The target is a bacterial VapC family toxin from a type II toxin-antitoxin system.

Target sequence: MSAARARKYVLDTNLFIQAFRAPAANAELQRFHLLFAPFEFLSAVVAQELLAGTRTRADRRKLQRHVLDVFARRGRIVAPSARAWEQSGIVLAELVRREGLALRRDVLLAVSCREAGLVLVTDNGRDFDRIARITNFEFIEPWPVPTHG

Starting minibinder sequence: EEEELEELLERRFGEIAKNERQKEIVREWVADFLDFFFSFYELIKLIYSEEELKELEKELKEIIKEMGEFFRENPEYLFEFR

Here is the predicted structure of the unmutated complex.
């Protein structure tokens, strides 16, 4: 039983996309917010992907206002440092050597989360398990429950 | 209705707080959630049908009830692990 310390979380991109598409997925996101809103951060990697998925300038402005700006005005957007970018290259090289996989964005996100002490929430456990074997970062599958401990 | 939701959350979660420090923690927590929820909801109103919005509202009411009961039974998760 580890001493409990407040965990800080980053949600992977697909969790937002699922919430946009389905009320049930949205409800799970709101359950997470109700439990963990003070501890939620947005990765700049995820922000980039959300913005890249918009097709019109109007949609992009709405995403900026209603999702990104919520995090920004509270100082909760986290970007990889230059060192994290460099480290992600080293980790990626090892991943390619061991597994033959060039998971560039996943590696960058994982290294950034490790650097910032954030727990990644993602439904892509398979790929992130492979990365975790190379660099010790923390991730969970949706959705975290209050920890005992 | 933002005012109704805020009052419901403060009532359900505010009753768990036993002192002014804990009341402030609850208020800050509710404010964070509401900021996120209503900002996101403004986007969702443009995407969801009326039926989907009603489904979300039903799910949210159940979630708030669930979480109020959970924190009432386990106040340390709200006040000590932060």
């Amino acid at each position: 039983m580890s001493a409990a310390r407040a965990r800080k979380y980053v949600l992977d991109t697909n969790l937002f996309i699922q919430a946009f598409r389905a009320p049930a997925a949205n409800a799970e996101l709101q359950r997470f917010h109700l439990l963990f809103a003070p501890f939620e951060f947005l990765s700049a990697v995820v922000a980039q992907e959300l913005l890249a998925g918009t097709r019109t300038r109007a949609d992009r402005r709405k995403l900026q206002r209603h999702v990104l700006d919520v995090f920004a005005r509270r100082g909760r957007i986290v970007a990889p440092s230059a060192r994290a970018w460099e480290q992600s290259g080293i980790v990626l090289a090892e991943l390619v050597r061991r597994e033959g996989l060039a998971l560039r964005r996943d590696v960058l996100l994982a290294v950034s989360c490790r650097e910032a002490g954030l727990v990644l929430v993602t439904d892509n456990g398979r790929d992130f398990d492979r990365i975790a074997r190379i660099t010790n970062f923390e991730f969970i599958e949706p959705w975290p429950v209050p920890t005992h401990g | 209705e933002e005012e109704e939701l805020e009052e419901l959350l403060e009532r359900r979660f505010g009753e768990i707080a036993k002192n002014e420090r804990q009341k402030e923690i609850v208020r800050e927590w509710v404010a964070d959630f509401l900021d996120f929820f209503f900002s996101f909801y403004e986007l969702i109103k443009l995407i969801y049908s009326e039926e989907e919005l009603k489904e979300l509202e039903k799910e949210l009411k159940e979630i708030i009830k669930e979480m109020g009961e959970f924190f009432r039974e386990n106040p340390e998760y709200l006040f000590e692990f932060r």

All structures and outcomes described here come from computation, and none reflects a measured affinity.

The first round changes binder leucine 43 to glutamine, and the variant is predicted to bind far worse than the starting design, which remains the baseline. Leu43, in helix 2, lies against target Phe20 and His66. With glutamine, the binder has no reliably modelled position on the target. A polar amide is probably a poor replacement for a hydrocarbon side chain between these rings.

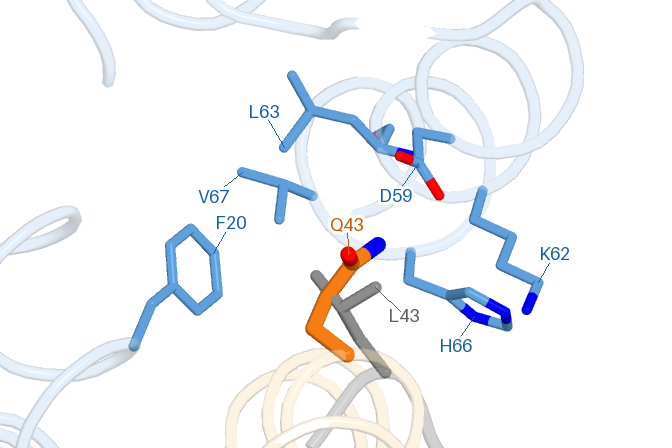
Leucine 43 to glutamine near target Phe20 and His66, with the old side chain in gray, the new one in orange and target residues in blue. Here and below, any dashes link polar atoms that lie close in one sampled model; a bond that most other predictions lack is treated as absent in the text.

Round 2 combines phenylalanine 37 to alanine with tyrosine 48 to aspartate, a pair predicted to impair binding severely. In the baseline, Phe37 of helix 2 touches target Gln30. Tyr48, in the following loop, rests on target Pro23 and hydrogen-bonds to Asn26 and the backbone of Ala19 and Ala22. The variant cannot be placed with confidence, and the loss of either ring could be responsible.

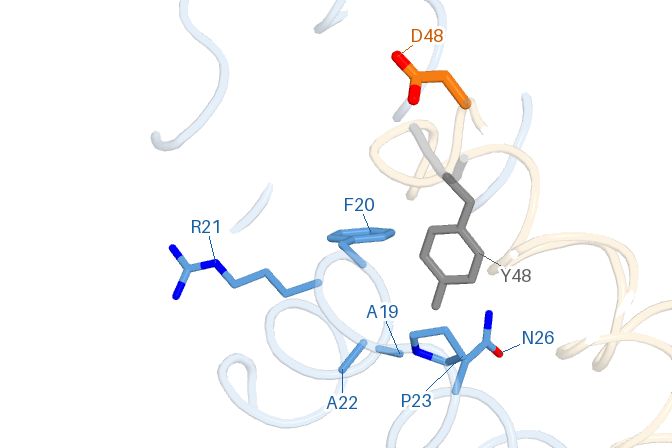
Tyrosine 48 to aspartate, overlaid on the baseline pose, near target Ala19, Ala22, Pro23 and Asn26.

Changing phenylalanine 37 to leucine in round 3 leaves predicted binding about the same, and the baseline stands. Leucine keeps the contact with target Gln30, while binder Leu43 and Leu60 pick up target Lys62 and Gln30, respectively. An aromatic ring therefore seems unnecessary at position 37.

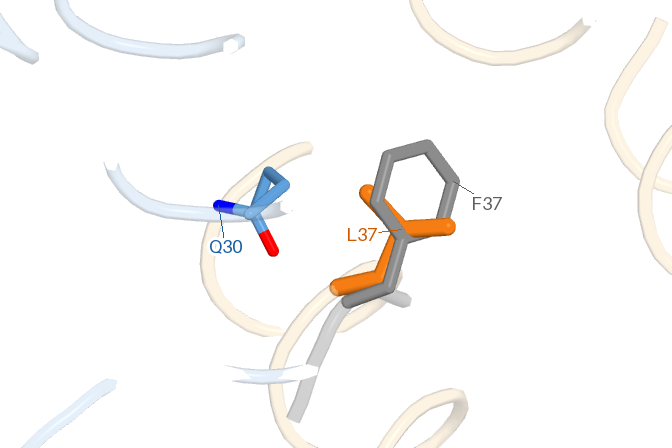
Phenylalanine 37 to leucine beside target Gln30.

In round 4, tyrosine 48 to arginine is predicted to bind much worse. No dependable arrangement of the complex emerges from this loop substitution. Arginine can donate hydrogen bonds, but its flexible, charged side chain probably cannot reproduce the way tyrosine covers target Pro23 while holding a hydroxyl near the surrounding backbone.

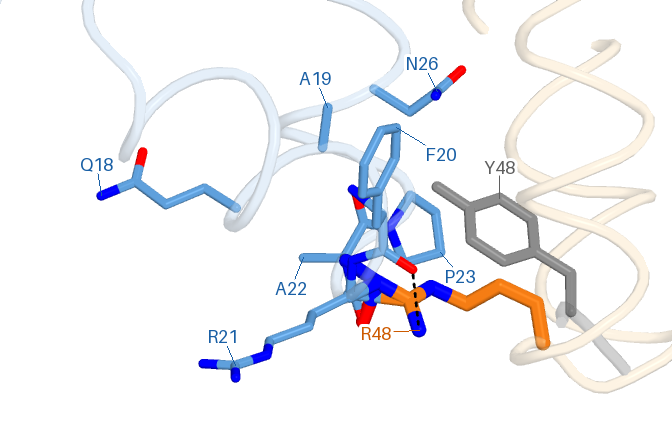
Tyrosine 48 to arginine near target Ala19, Ala22, Pro23 and Asn26.

Round 5 makes two substitutions in helix 2, phenylalanine 33 to tyrosine and serine 39 to valine, which together are predicted to impair binding greatly. Like phenylalanine, Tyr33 touches target His33 and Leu34, and its contact with Gln30 becomes a hydrogen bond. Val39 meets target His66 and Val70 but lacks the hydrogen bonding that Ser39 has with His66. Binder Phe40 also loses target Ala19. The missing serine hydroxyl and the added tyrosine hydroxyl are both plausible causes.

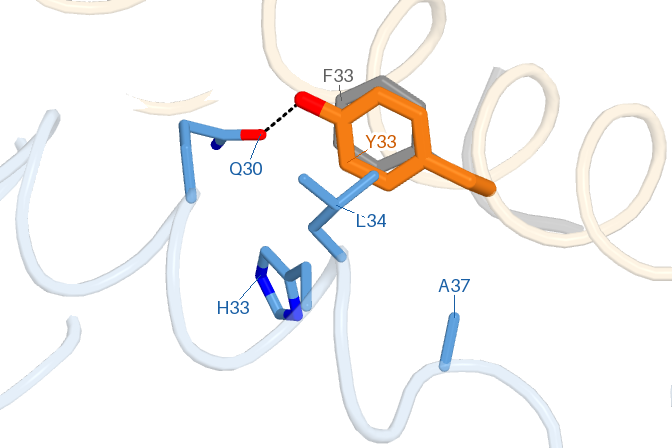
Phenylalanine 33 to tyrosine among target Gln30, His33 and Leu34.

With glutamate 55 to glycine, the design in round 6 is predicted to bind worse. Glu55, in helix 3, leans on target Pro23, whereas glycine makes no lasting contact. New contacts from binder Leu43 and Ile47 evidently do not compensate. Glycine may also make the helix less stable.

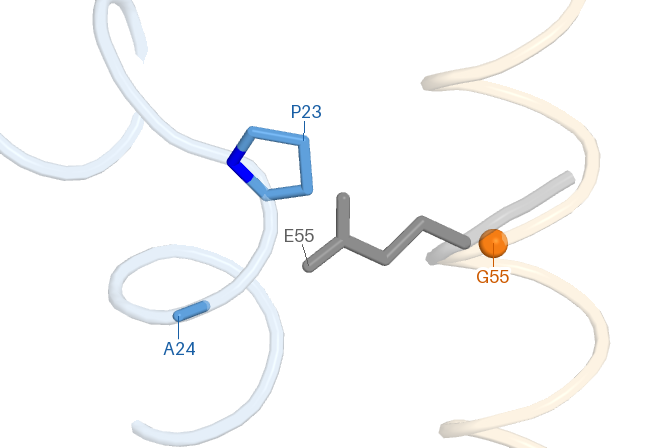
Glutamate 55 to glycine near target Pro23 and Ala24.

Round 7 pairs glutamate 52 to glutamine with arginine 82 to glutamine. The pair is predicted to improve binding and enters the baseline. Position 52, in helix 3, touches target Pro23 both before and after, while the C-terminal residue 82 gives up its contact with target Phe39. Each substitution removes a charge, but the contacts do not explain the gain, and neither can be credited alone.

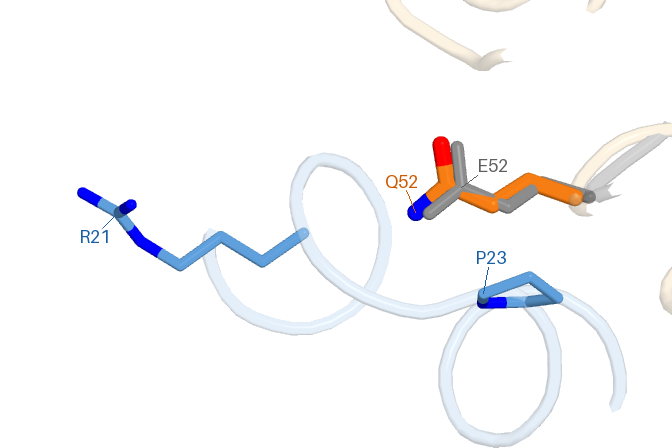
Glutamate 52 to glutamine beside target Arg21 and Pro23.

Phenylalanine 33 to tryptophan, in round 8, is predicted to impair binding. The larger ring stays against target His33 and Leu34 and adds a hydrogen bond to the backbone of Gln30, but neighboring binder Asp32 loses its packing against target Arg74. Both tyrosine and tryptophan thus form a hydrogen bond here without an overall benefit, suggesting that the site suits the smaller, wholly nonpolar phenylalanine.

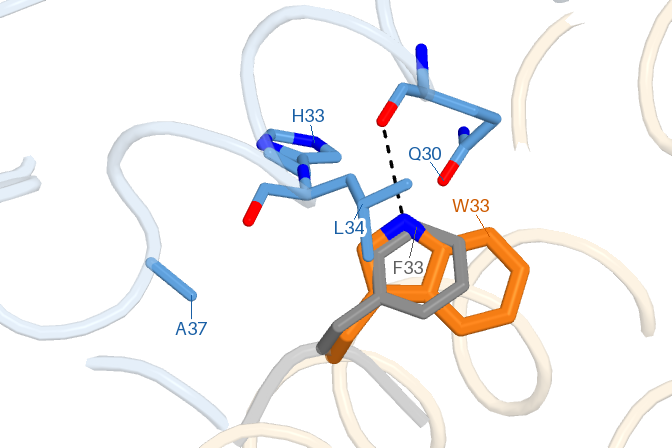
Phenylalanine 33 to tryptophan among target Gln30, His33 and Leu34.

Round 9 changes tryptophan 29 to phenylalanine, and this variant is predicted to bind worse. In helix 2, Trp29 touches target Pro38 and hydrogen-bonds to the backbone of Leu34. Phenylalanine only rests against Leu34. It lacks the indole NH and has a smaller ring, which probably accounts for both lost interactions.

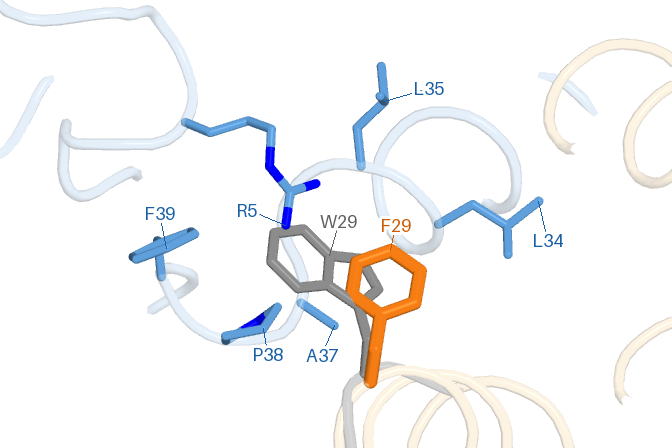
Tryptophan 29 to phenylalanine near target Leu34, Ala37 and Pro38.

In round 10, phenylalanine 33 to tyrosine accompanies tyrosine 48 to histidine, and the design is predicted to bind far worse. Its placement on the target is too uncertain to assign contacts. Histidine keeps a ring in the loop but may be too short to reach the target backbone at Ala19 and Ala22. Tyr33 also appears in an earlier unfavorable pair, so the cause remains unresolved.

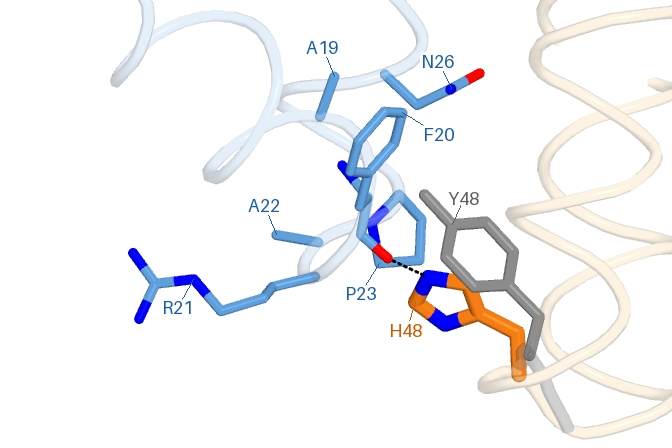
Tyrosine 48 to histidine near target Ala19, Ala22, Pro23 and Asn26.

Round 11 introduces phenylalanine 37 to arginine and phenylalanine 71 to leucine, which are predicted to impair binding sharply. Arg37 only grazes target Gln30, while Leu71, in helix 3, retains the contact with target Leu35. Binder Tyr48 loses its hydrogen bond to target Asn26. A charge at position 37, where leucine is tolerated, may disturb the packing, although the smaller residue at 71 could also contribute.

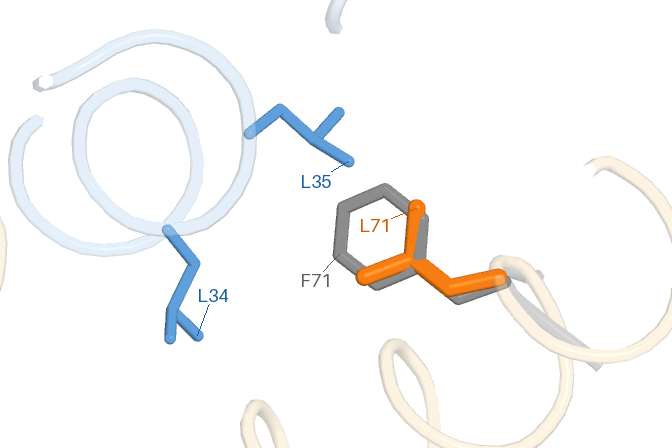
Phenylalanine 71 to leucine beside target Leu34 and Leu35.

The design in round 12 carries isoleucine 63 to valine and tyrosine 77 to leucine. It is predicted to bind better and becomes the baseline. In helix 3, Val63 keeps target Arg31 but no longer reaches Ala27. In helix 4, position 77 shifts from target Leu35 to Pro146, and binder Phe81 gains target Arg5. Leucine may fit more comfortably against the proline near the target's C-terminus, but this round does not separate the substitutions.

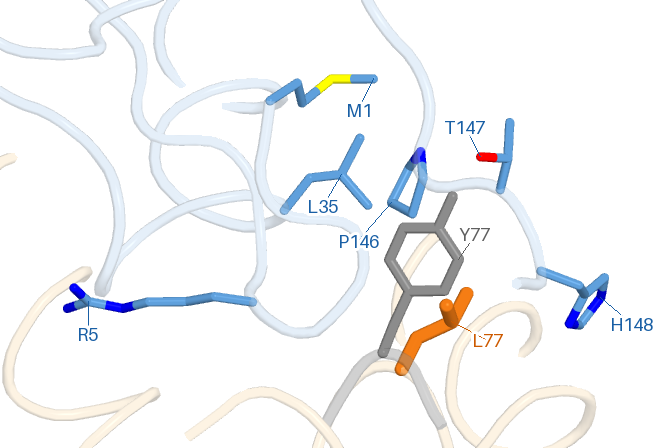
Tyrosine 77 to leucine near target Leu35, Pro146 and His148.

Round 13 combines glutamate 66 to leucine with phenylalanine 81 to leucine, and the result is predicted to bind much worse. Glu66, in helix 3, forms a salt bridge with target Arg31, whereas leucine has no persistent partner. In the binder's tail, position 81 moves from target Arg5 to Ala6 and Phe39. Binder Leu9 and Trp29 also lose target Leu34 and Ala37, respectively. The broken salt bridge is a likely contributor, though it is not tested alone.

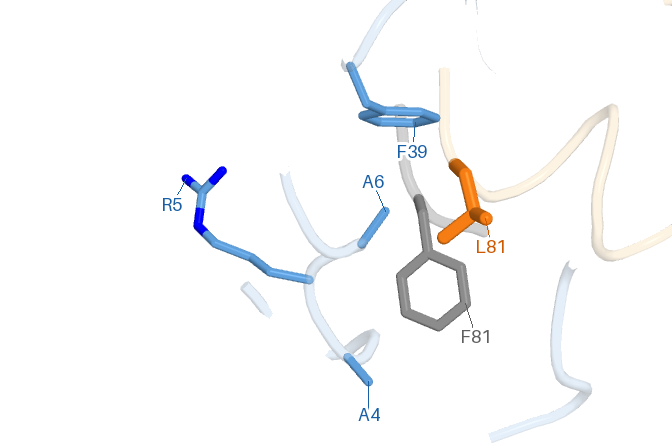
Phenylalanine 81 to leucine near target Arg5, Ala6 and Phe39.

Tyrosine 48 to lysine and phenylalanine 81 to tyrosine, made together in round 14, are predicted to impair binding severely. The model settles on no trustworthy complex. Lysine offers neither the ring nor the hydroxyl that Tyr48 presents to the target around Pro23, and the result resembles that with arginine. An effect of the added hydroxyl at 81, previously beside target Arg5, cannot be excluded.

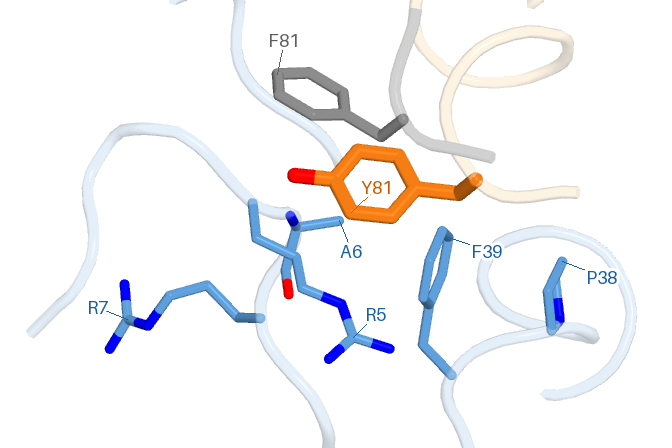
Phenylalanine 81 to tyrosine, overlaid on the baseline pose, near target Arg5, Ala6 and Phe39.

Round 15 reverts valine 63 to isoleucine, with essentially no change in predicted binding, so valine stays. Isoleucine regains target Ala27 alongside Arg31, while binder Met67 loses Arg31. Because the two residues appear interchangeable, the gain in round 12 most likely comes from Leu77.

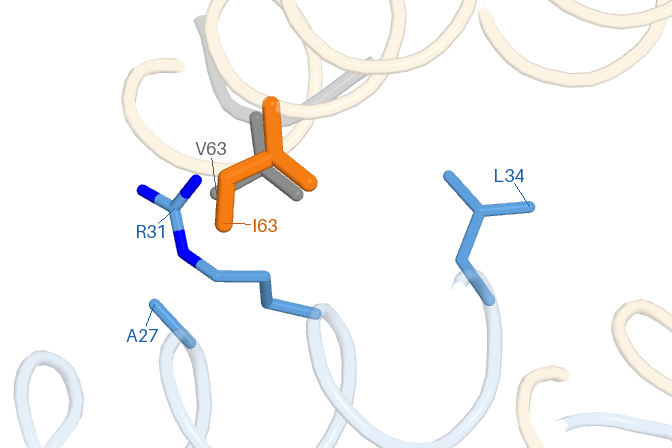
Valine 63 to isoleucine near target Ala27, Arg31 and Leu34.

In round 16, phenylalanine 13 to leucine is predicted to bind far worse. Phe13 extends from helix 1 to target Leu34, which leucine does not consistently reach, and binder Trp29 loses target Ala37. The ring probably both covers Leu34 and supports the neighboring binder side chains, so hydrophobicity alone seems insufficient here.

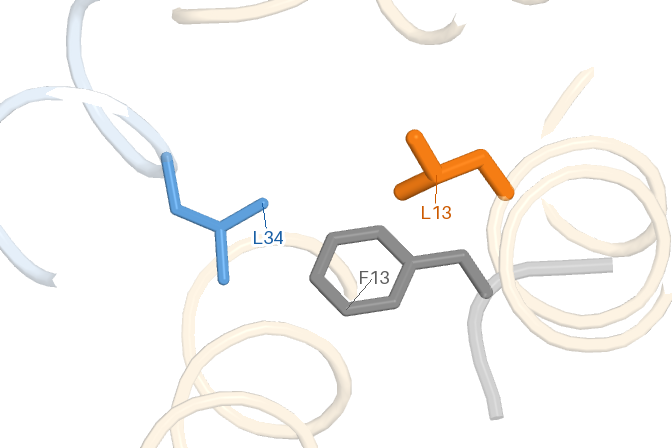
Phenylalanine 13 to leucine beside target Leu34.

Changing methionine 67 to valine in round 17 is predicted to improve binding, and the substitution joins the baseline. Met67, in helix 3, touches target Arg31, Leu34 and Leu35, while valine keeps only the leucines. A compact, less flexible side chain may suit this hydrophobic patch better, although no new contact accounts for the gain.

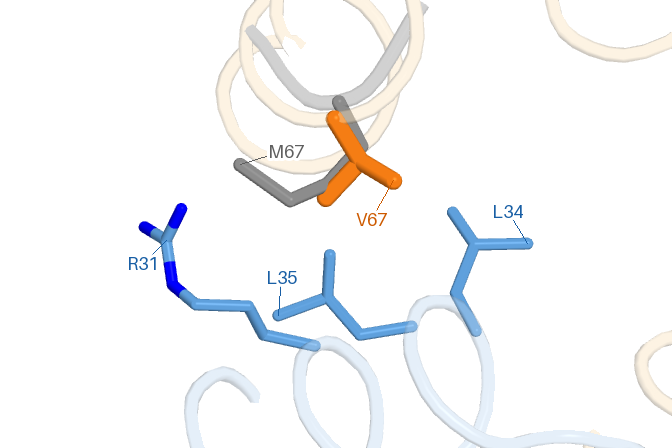
Methionine 67 to valine near target Arg31, Leu34 and Leu35.

Round 18 makes glutamate 1 to methionine and leucine 56 to phenylalanine. The variant is predicted to bind about as well as the baseline and is not carried forward. The N-terminal residue stays clear of the target in both forms. In helix 3, Phe56 adds target Pro23 and Gln30 to the existing contacts with Asn26 and Ala27. Binder Gln52 gains a hydrogen bond to the backbone of target Arg21, but binder Phe40 loses target Ala19, so gains and losses may offset one another.

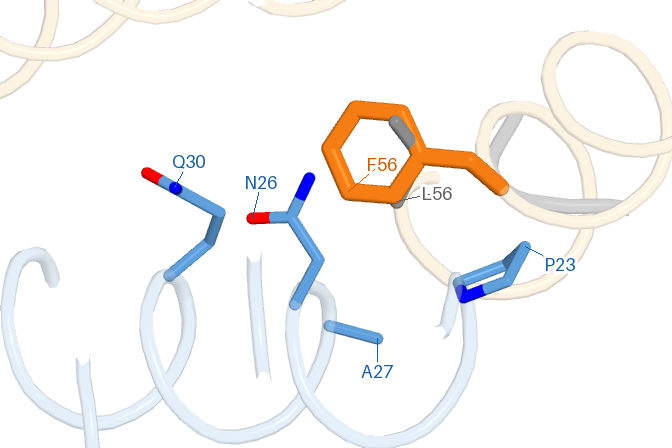
Leucine 56 to phenylalanine near target Pro23, Asn26, Ala27 and Gln30.

In round 19, serine 39 to glycine and phenylalanine 40 to serine are together predicted to impair binding. Gly39 loses the hydrogen bonding with target His66 and only brushes His66 and Val70. Phe40 nestles among target Ala19, Phe20, Asn26, Leu29 and Val67, whereas serine merely hydrogen-bonds to Gln30. Binder Leu43 and Tyr48 also lose target His66 and Asn26, respectively. Emptying this largely hydrophobic pocket and loosening helix 2 with glycine could both contribute.

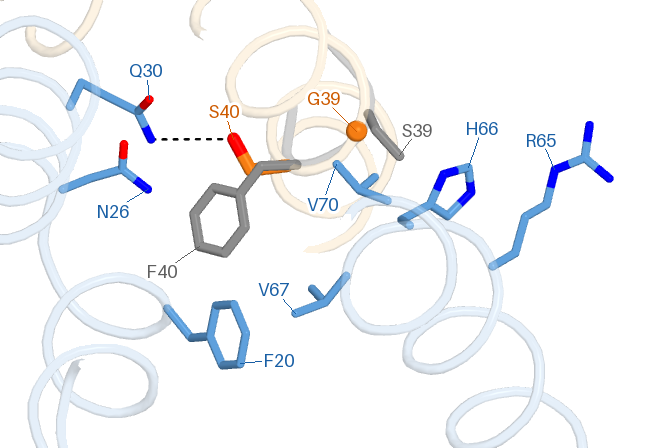
Serine 39 to glycine and phenylalanine 40 to serine near target Phe20, Gln30, His66 and Val67.

The best design is the round 17 baseline, which carries Gln52, Val63, Val67, Leu77 and Gln82. It has a confidently modelled interface and is predicted to bind far better than the starting design.

Final sequence: EEEELEELLERRFGEIAKNERQKEIVREWVADFLDFFFSFYELIKLIYSEEQLKELEKELKEVIKEVGEFFRENPELLFEFQ

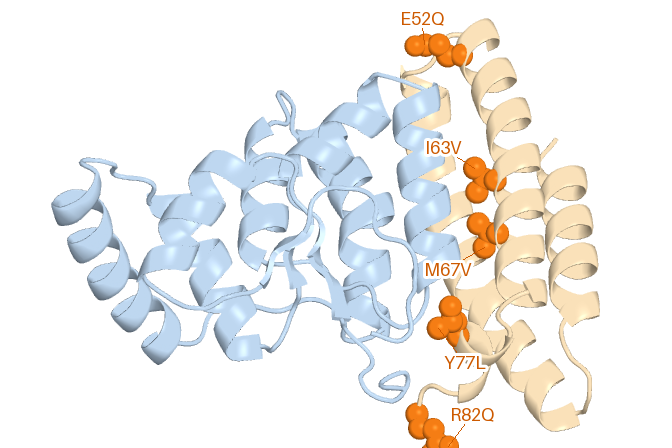
The final complex, with the target in pale blue, the binder in pale orange and side chains that differ from the start as orange spheres.

Against this target, the predictions favor a largely hydrophobic interface centered on binder helix 2. Phe13, Trp29 and Phe33 surround target Leu34, and each is preferred to the replacements tried, with Trp29 also supplying a hydrogen bond to the target backbone. Leu43 suits the surface at target Phe20 and His66, and Tyr48 provides both a ring and a hydroxyl for the region from target Ala19 to Asn26. Binder Phe40 in its pocket, Ser39 at target His66 and Glu66 at target Arg31 also appear worth keeping, although they are changed only in pairs. Binder Asp32 and Asp35 form salt bridges with the cluster of target Arg73, Arg74 and Arg76, but are untested.

The predictions also favor compact aliphatic residues at binder position 67, against target Leu34 and Leu35, and at 77, against target Pro146, along with the glutamine pair at 52 and 82. Position 37 accepts leucine or phenylalanine, and position 63 accepts valine or isoleucine. They disfavor a polar residue at 43, a charged one at 48, glycine at 55, smaller side chains at 13 or 29, and a larger ring at 33, even one that adds a hydrogen bond.